The surface this nanobody covers, on a bacterial DUF2835 domain-containing protein, has two parts: a group of strands with hydrophobic side chains and an available backbone edge, and an adjoining loop carrying a pair of aspartates.

The target sequence: MLTMIRFEFGLHISSLEYLPYYRGEVRNVLARCADGRKVQFPATLLQPFVTSAGIRGSFVLTCDDDGKGAQLQRS

The starting nanobody: QLQLVESGGGLVQAGGSMRLSCAASGFIDNYNMGWHRQAPGKQRELVAKIMGAIAVYDDSVKGRFTISRDNTKNTVYLQMNSLKVEDTAVYYCAARSLGDEGVFTYWGQGTQVTVSS

Predicted complex (target, then binder):
């Protein structure tokens, strides 16, 4: 039986704020979850969602109890 | 058996910063690592944990704390910024083997953090 943890959060990262992630200078994203927790995850997970205006929207991060199988999806 | 020893605690003025270290007796590559704290008269609570590339923080720390690990040194850190009196507690390093579900099973003896106003 696969056990998955869910983290739900919004992101609002302008194109200017995204530049350090694009350059590899900042490797992790910190997001405040709907339940009050904060989750830090690799910035590489953001790549499919980057636009010329940056990143904006609602997201769900899922992984198992070991942090494996991490996937970021729009919600 | 993995042994964990915390260091870096002490007295700090409110608004200050402190970094806790947790030295492990062996390789930590196959462990999920965490920091817990216990204030007088309260239950021990998770502050932060790191699972592979994912870190999770309790709401009570409000982005002021950062957990990190250095597997080459078998060491886990907790950087605490903008400290408040309510952060006063004994801080424990903890570990749980990968693949296990449930609670942390390896614990350090704790280090006292006291935040004065």

Numbering runs sequentially along each chain and follows no antibody scheme. The binder's CDR2 lies along the strands, pairing its backbone with target K38 and Q40 and resting side chains on target I5, F7, L30, F41 and P42. CDR3, together with N32 of CDR1, meets the target loop at D65 and D66.

All structures here are predicted, and each outcome reflects a computed assessment of the interface, with nothing measured. Every trial mutates the baseline, meaning the best nanobody up to that point.

## Trial 1: Position 55

We begin with A to I at position 55, where the alanine makes a backbone hydrogen bond with target Q40. In simulations of the complex, the variant is predicted to bind more favorably than the starting design. The isoleucine keeps that bond and adds packing against Q40. Its branched side chain also suits a strand conformation, which may help. The mutation is carried forward.

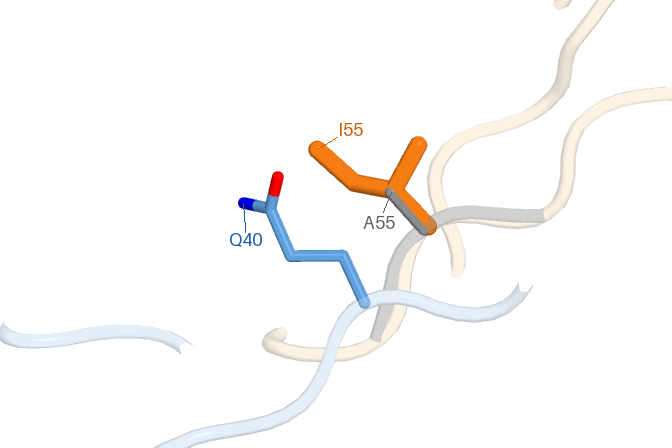
A to I at position 55 beside target Q40, with the old side chain gray, the new one orange and the target blue. Here and below, any dashes link polar atoms that lie close in one sampled model; the description keeps to bonds found in a majority of the models.

## Trial 2: Position 96

Next is R to Y at position 96. This CDR3 arginine lies against target D65, hydrogen bonds to its backbone and forms a salt bridge with target D66. Our model suggests that the mutation severely hinders recognition. No reliable pose emerges, plausibly because tyrosine offers the acidic loop no positive charge.

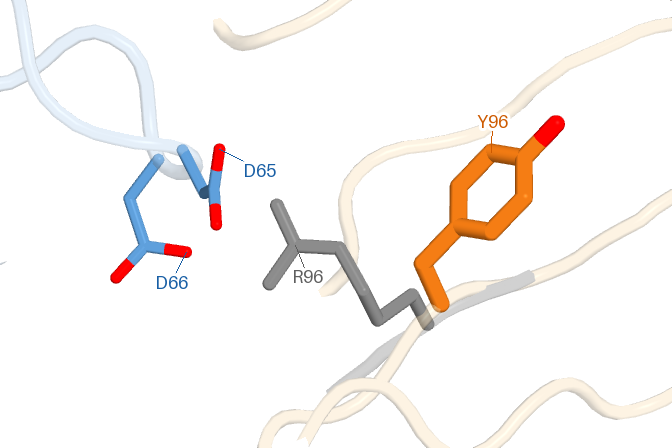
R to Y at position 96, overlaid on the earlier pose with target D65 and D66.

## Trial 3: Position 102

G to I at position 102 replaces a glycine whose backbone hydrogen bonds to target D65. With isoleucine in place, predicted engagement is far worse than the baseline's. The binder cannot be placed with confidence; CDR3 may need glycine's small size or backbone freedom here.

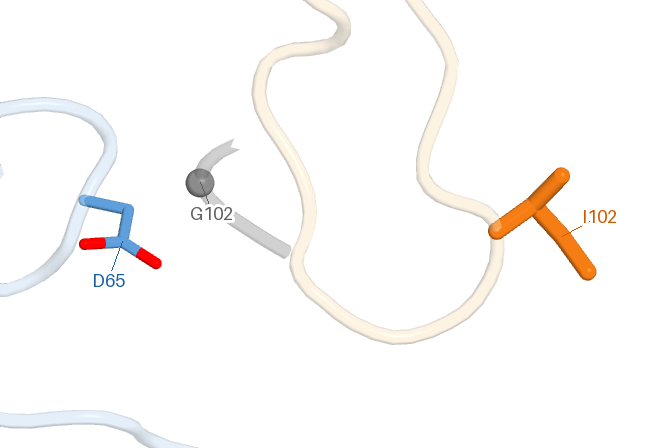
G to I at position 102, overlaid on the earlier pose with target D65.

## Trial 4: Positions 96 and 102

This trial combines R to K at position 96 with G to D at position 102. Both original residues bond to target D65, and the arginine also pairs with target D66. The computed verdict is a probable impairment. Lysine keeps only the salt bridge, the aspartate grazes D65, and binder N32 loses its bond to D66. An acid beside an acidic loop looks unfavorable, but this trial cannot separate the two mutations.

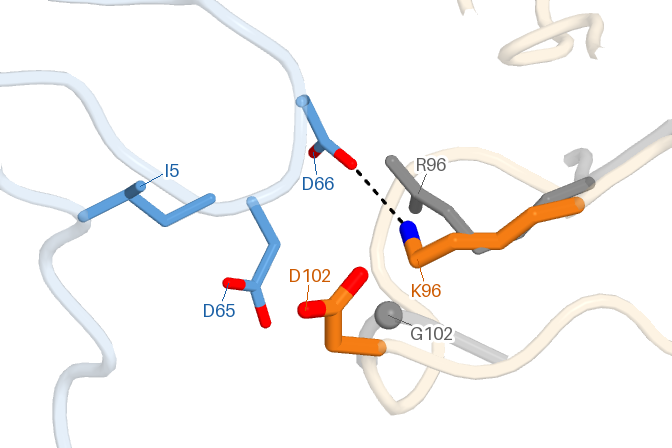
R to K at position 96 and G to D at position 102, with target I5, D65 and D66.

## Trial 5: Position 53

A to S at position 53 adds a hydroxyl to the methyl group resting on target P42. In simulations, this variant is computed to bind far less favorably than the baseline. It has no dependable pose to inspect, but a proline ring would offer that hydroxyl little in exchange for the water it sheds.

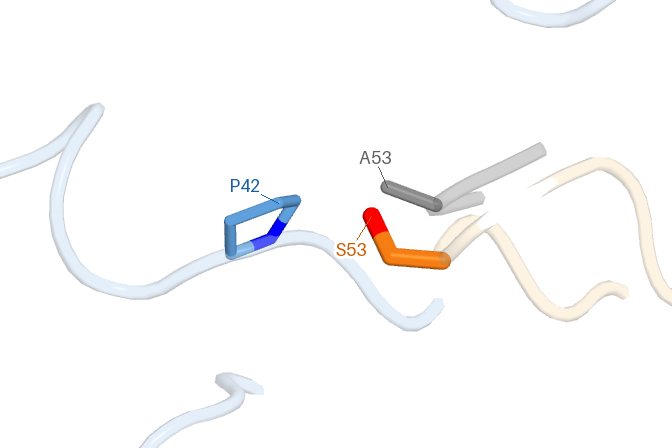
A to S at position 53, overlaid on the earlier pose with target P42.

## Trial 6: Position 51

M to L at position 51 alters a side chain that touches target I5, D65 and D66. Our model suggests that leucine greatly hinders recognition, and the pose becomes uncertain. Both residues are hydrophobic, so shape is the likelier issue: slender, flexible methionine may fit between strand and loop where a branched residue cannot.

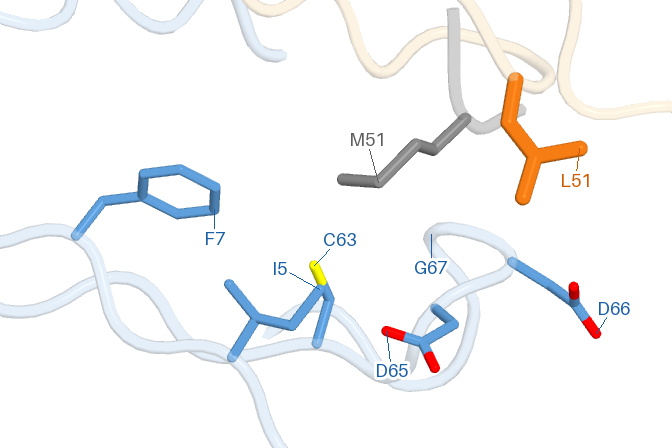
M to L at position 51, overlaid on the earlier pose near target I5, F7, D65 and D66.

## Trial 7: Position 52

G to K at position 52 puts a long, charged side chain where glycine only brushes target D66. With lysine in place, modelled engagement is worse than the baseline's. It lies against target K68, and binder N32 loses its hydrogen bond to D66. The added bulk, next to another lysine, may disturb how the loop is seated.

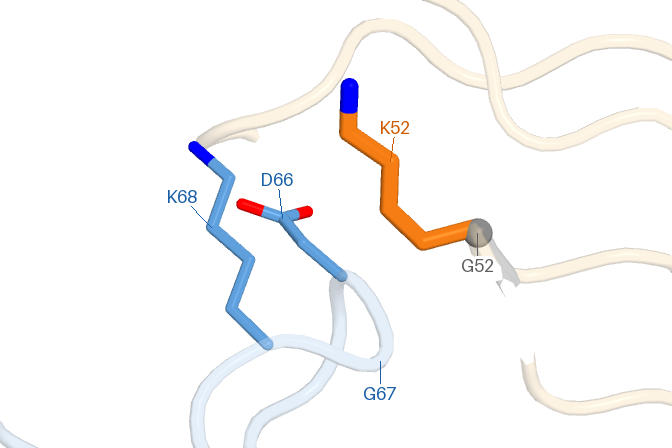
G to K at position 52, with target D66, G67 and K68.

## Trial 8: Position 54

With I to H at position 54, we change the residue packed against target F41. The prediction is a probable impairment, and a large one. No trustworthy arrangement of the complex results. A flat, polar imidazole is presumably a poor substitute for an aliphatic side chain on this hydrophobic patch.

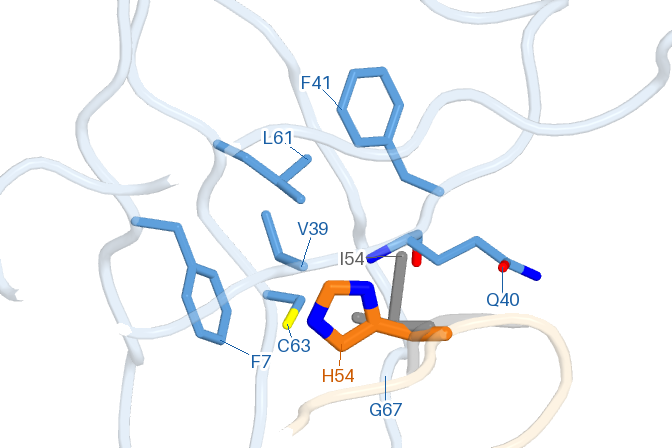
I to H at position 54, overlaid on the earlier pose near target F7, V39, F41, L61 and C63.

## Trial 9: Position 56

V to Q at position 56 replaces the valine that sits on target F7. The variant is predicted to bind far less favorably than the baseline, and its placement is unresolved. Glutamine is longer and more polar, and probably cannot reproduce valine's compact contact with the ring.

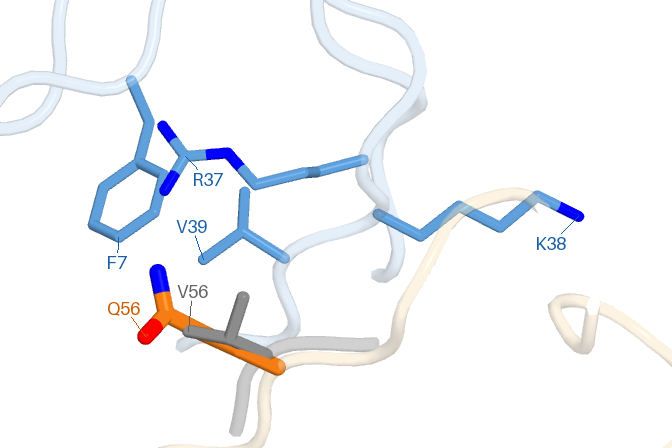
V to Q at position 56, overlaid on the earlier pose with target F7, R37, K38 and V39.

## Trial 10: Positions 98 and 101

Two CDR3 mutations come together, L to R at position 98 and E to G at position 101. In the baseline, the leucine rests on target D66 and the glutamate only skims target M1 and D65. Our model suggests that the pair enhances recognition.

The arginine keeps the packing and adds a hydrogen bond to the backbone of D66, despite approaching the like charge of target K68. The glycine makes little contact. Both changes make CDR3 more positive, which should suit the acidic loop, though neither can be credited alone. Both join the baseline.

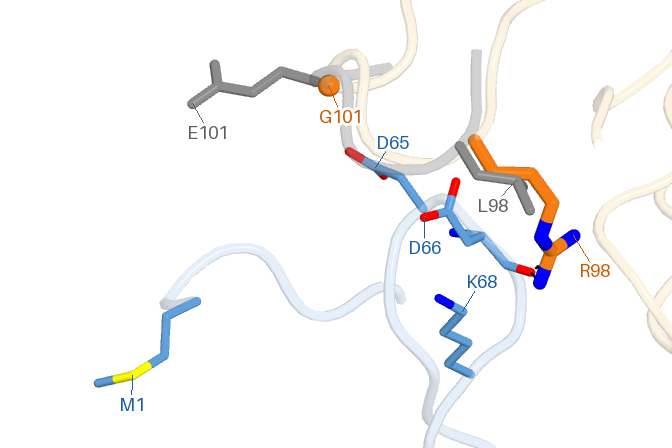
L to R at position 98 and E to G at position 101, with target M1, D65, D66 and K68.

## Trial 11: Position 99

G to V at position 99 changes a glycine whose backbone bonds to target D66. With valine in place, the target is predicted to be engaged worse than by the baseline. The valine finds no lasting contact, binder M51 leaves D66, and binder R96 loses both its salt bridge and its hydrogen bond. Such widespread losses suggest that CDR3 no longer sits properly on the loop.

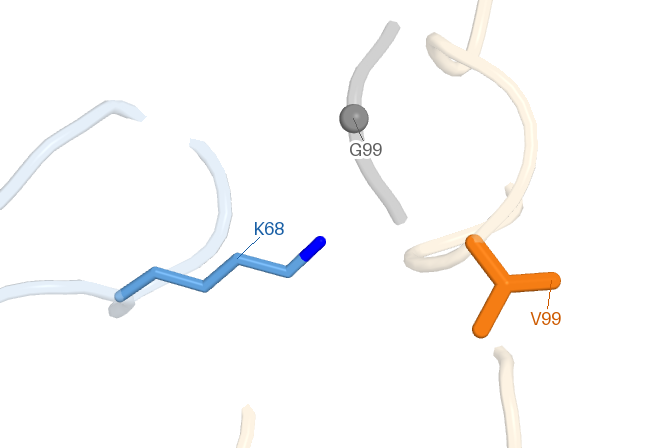
G to V at position 99 near target K68, with the old binder overlaid on the new pose.

## Trial 12: Tyrosine at position 56

V to Y at position 56 offers target F7 an aromatic partner in place of valine. The calculation points to a large impairment. Tyrosine touches F7 and reaches target R37, but neighboring binder Y57 loses its packing on target L30. The larger ring may be accommodated only at its neighbor's expense.

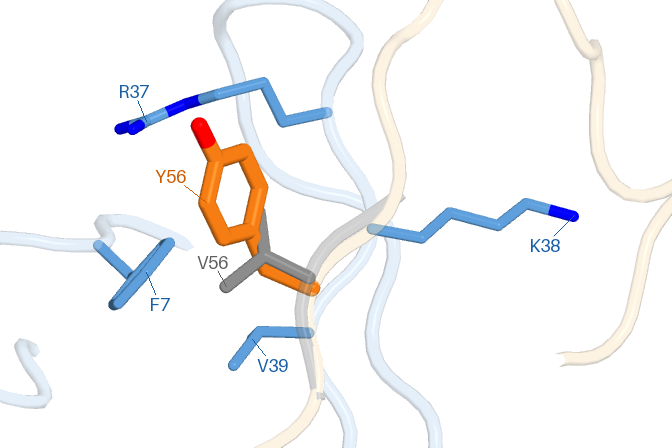
V to Y at position 56, with target F7, R37, K38 and V39.

## Trial 13: Glutamate at position 56

V to E at position 56 brings a charge to the same contact with target F7. From simulations, the variant is expected to bind far less favorably than the baseline. Yet glutamate still touches F7 and forms a salt bridge with target R37, while binder I54 gains contact with target C63. These contacts do not explain the result; the cost of partly burying a carboxylate might.

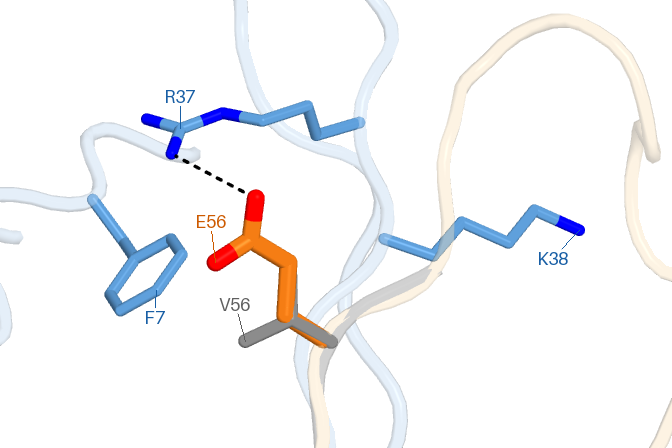
V to E at position 56, with target F7, R37 and K38.

## Trial 14: Position 102

G to T at position 102 replaces a glycine that, in the present baseline, only grazes target D65. Our model suggests that threonine hinders recognition, even though it packs against D65. Taken with the isoleucine and aspartate variants, this suggests that glycine matters for the conformation it allows CDR3.

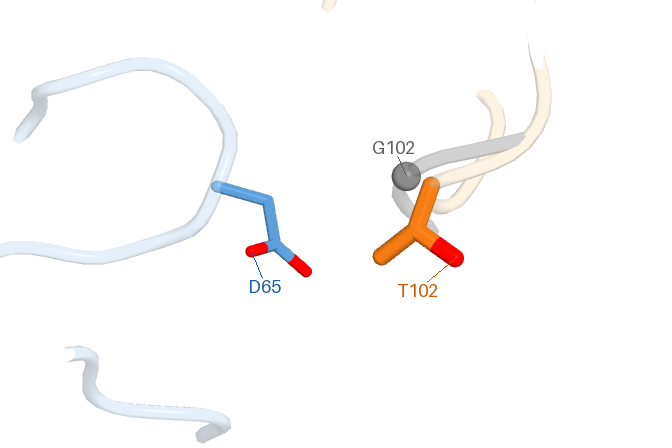
G to T at position 102, with target D65.

## Trial 15: Position 97

S to R at position 97 changes a CDR3 residue with no persistent target contact. With arginine in place, predicted engagement is better than the baseline's. The arginine has no regular partner either, so direct contacts cannot account for the gain. Longer-range attraction to the acidic loop is one possibility. The mutation is carried forward.

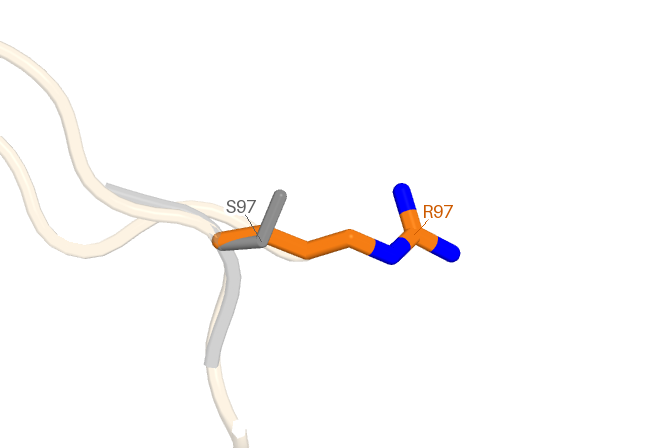
S to R at position 97, with no target residue near enough to draw.

## Trial 16: Position 96

Now R to K at position 96 comes alone, replacing the arginine that holds target D65 and D66. The prediction is a probable wash, and the baseline keeps arginine. Lysine gives up the D65 contacts but retains the salt bridge, while binder M51 picks up target G67. Positive charge thus seems the main requirement. That casts suspicion on the aspartate in trial 4, although the baseline has since changed.

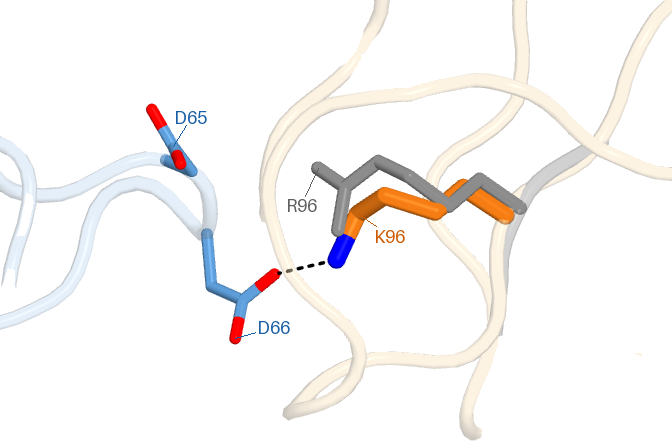
R to K at position 96, with target D65 and D66.

## Trial 17: Positions 32 and 53

N to E at position 32 is paired with A to V at position 53. The asparagine hydrogen bonds to target D66 and the backbone of target D65; the alanine rests on target P42. In simulations, the variant is predicted to bind less favorably than the baseline.

Valine stays on P42, but glutamate loses both bonds and brings its negative charge close to D66. Nearby, binder R98 loses its bond to D66, binder G52 gains one, and binder M51 shifts from D66 to D65. Repulsion is a plausible cause, though this pair alone cannot establish it.

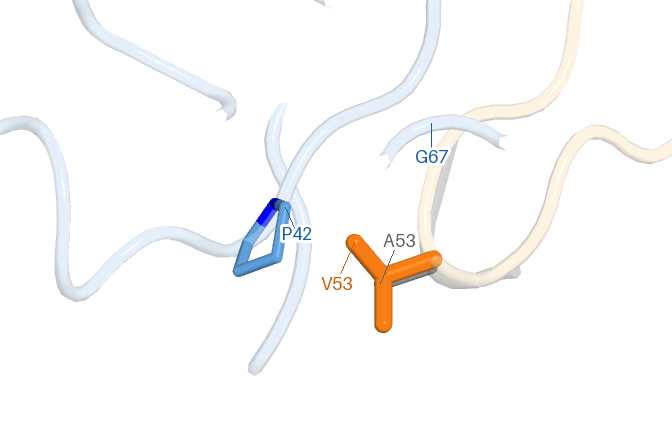
A to V at position 53 in the double variant, with target P42 and G67.

## Trial 18: Position 53

Here A to V at position 53 is made alone, at the contact with target P42. Our model suggests that recognition is essentially unaffected, and alanine stays. Valine packs on the same proline, so the site appears to tolerate a little nonpolar bulk much better than serine's hydroxyl. This also implicates the glutamate at position 32 in the previous trial.

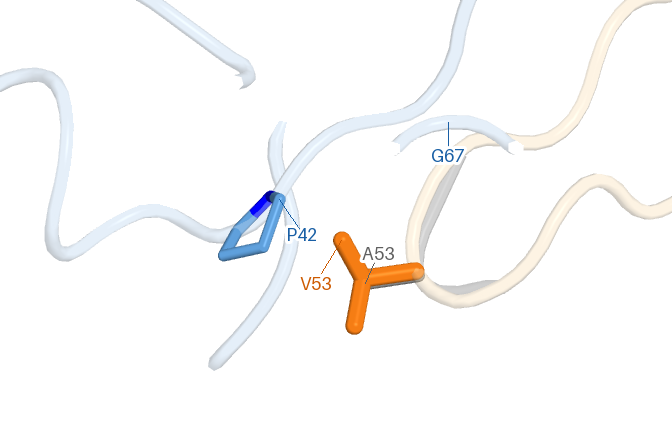
A to V at position 53, with target P42 and G67.

## Trial 19: Position 57

Y to N at position 57 replaces a tyrosine that lies against target L30 and K38 and pairs with the K38 backbone. With asparagine in place, modelled engagement is far worse than the baseline's. The backbone bond survives and binder M51 gains contact with target D65, but both of the ring's packing contacts disappear. That broad nonpolar contact is probably much of this position's contribution.

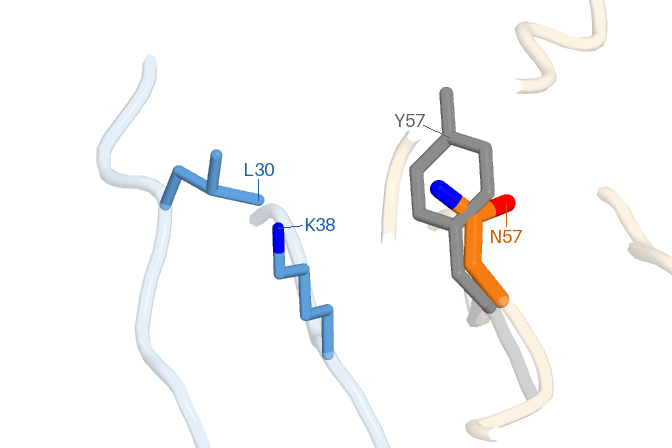
Y to N at position 57, with target L30 and K38.

## The resulting design

The best design overall is: QLQLVESGGGLVQAGGSMRLSCAASGFIDNYNMGWHRQAPGKQRELVAKIMGAIIVYDDSVKGRFTISRDNTKNTVYLQMNSLKVEDTAVYYCAARRRGDGGVFTYWGQGTQVTVSS

It carries A to I at position 55, S to R at position 97, L to R at position 98 and E to G at position 101. It is predicted to bind far better than the start, with a confidently modelled interface in which framework D59 also forms a salt bridge with target R32.

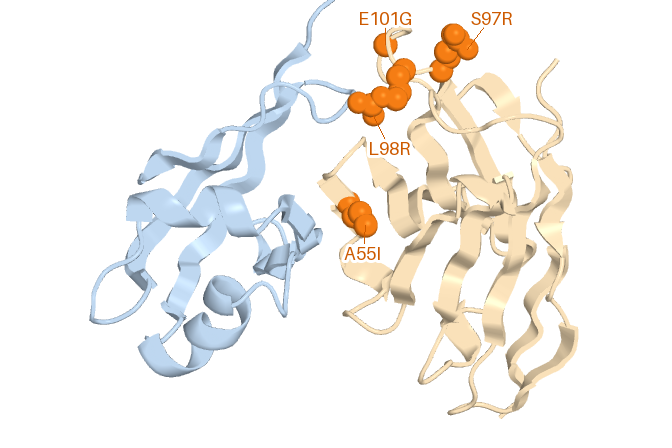
The final complex, with the target pale blue, the binder pale orange and side chains that differ from the start as orange spheres.

## What this target wants

Along the strands, the predictions favor a CDR2 that pairs with the target backbone and supplies closely fitting, largely nonpolar side chains. That means methionine at 51 against target I5, alanine or valine at 53 on target P42, isoleucines at 54 and 55 on target F41 and Q40, valine at 56 on target F7, and tyrosine at 57 across target L30 and K38. Polar replacements at 53, 54, 56 and 57 fare badly, as do the altered shapes of leucine at 51 and tyrosine at 56.

At the acidic loop, the predictions favor hydrogen bond donors and positive charge: asparagine at binder position 32, arginine or lysine at 96, arginine at 97, and arginine at 98 together with glycine at 101. They argue against introducing acids near target D65 and D66, and for keeping the binder's glycines at 52, 99 and 102, where every variant with an added side chain is computed to be worse.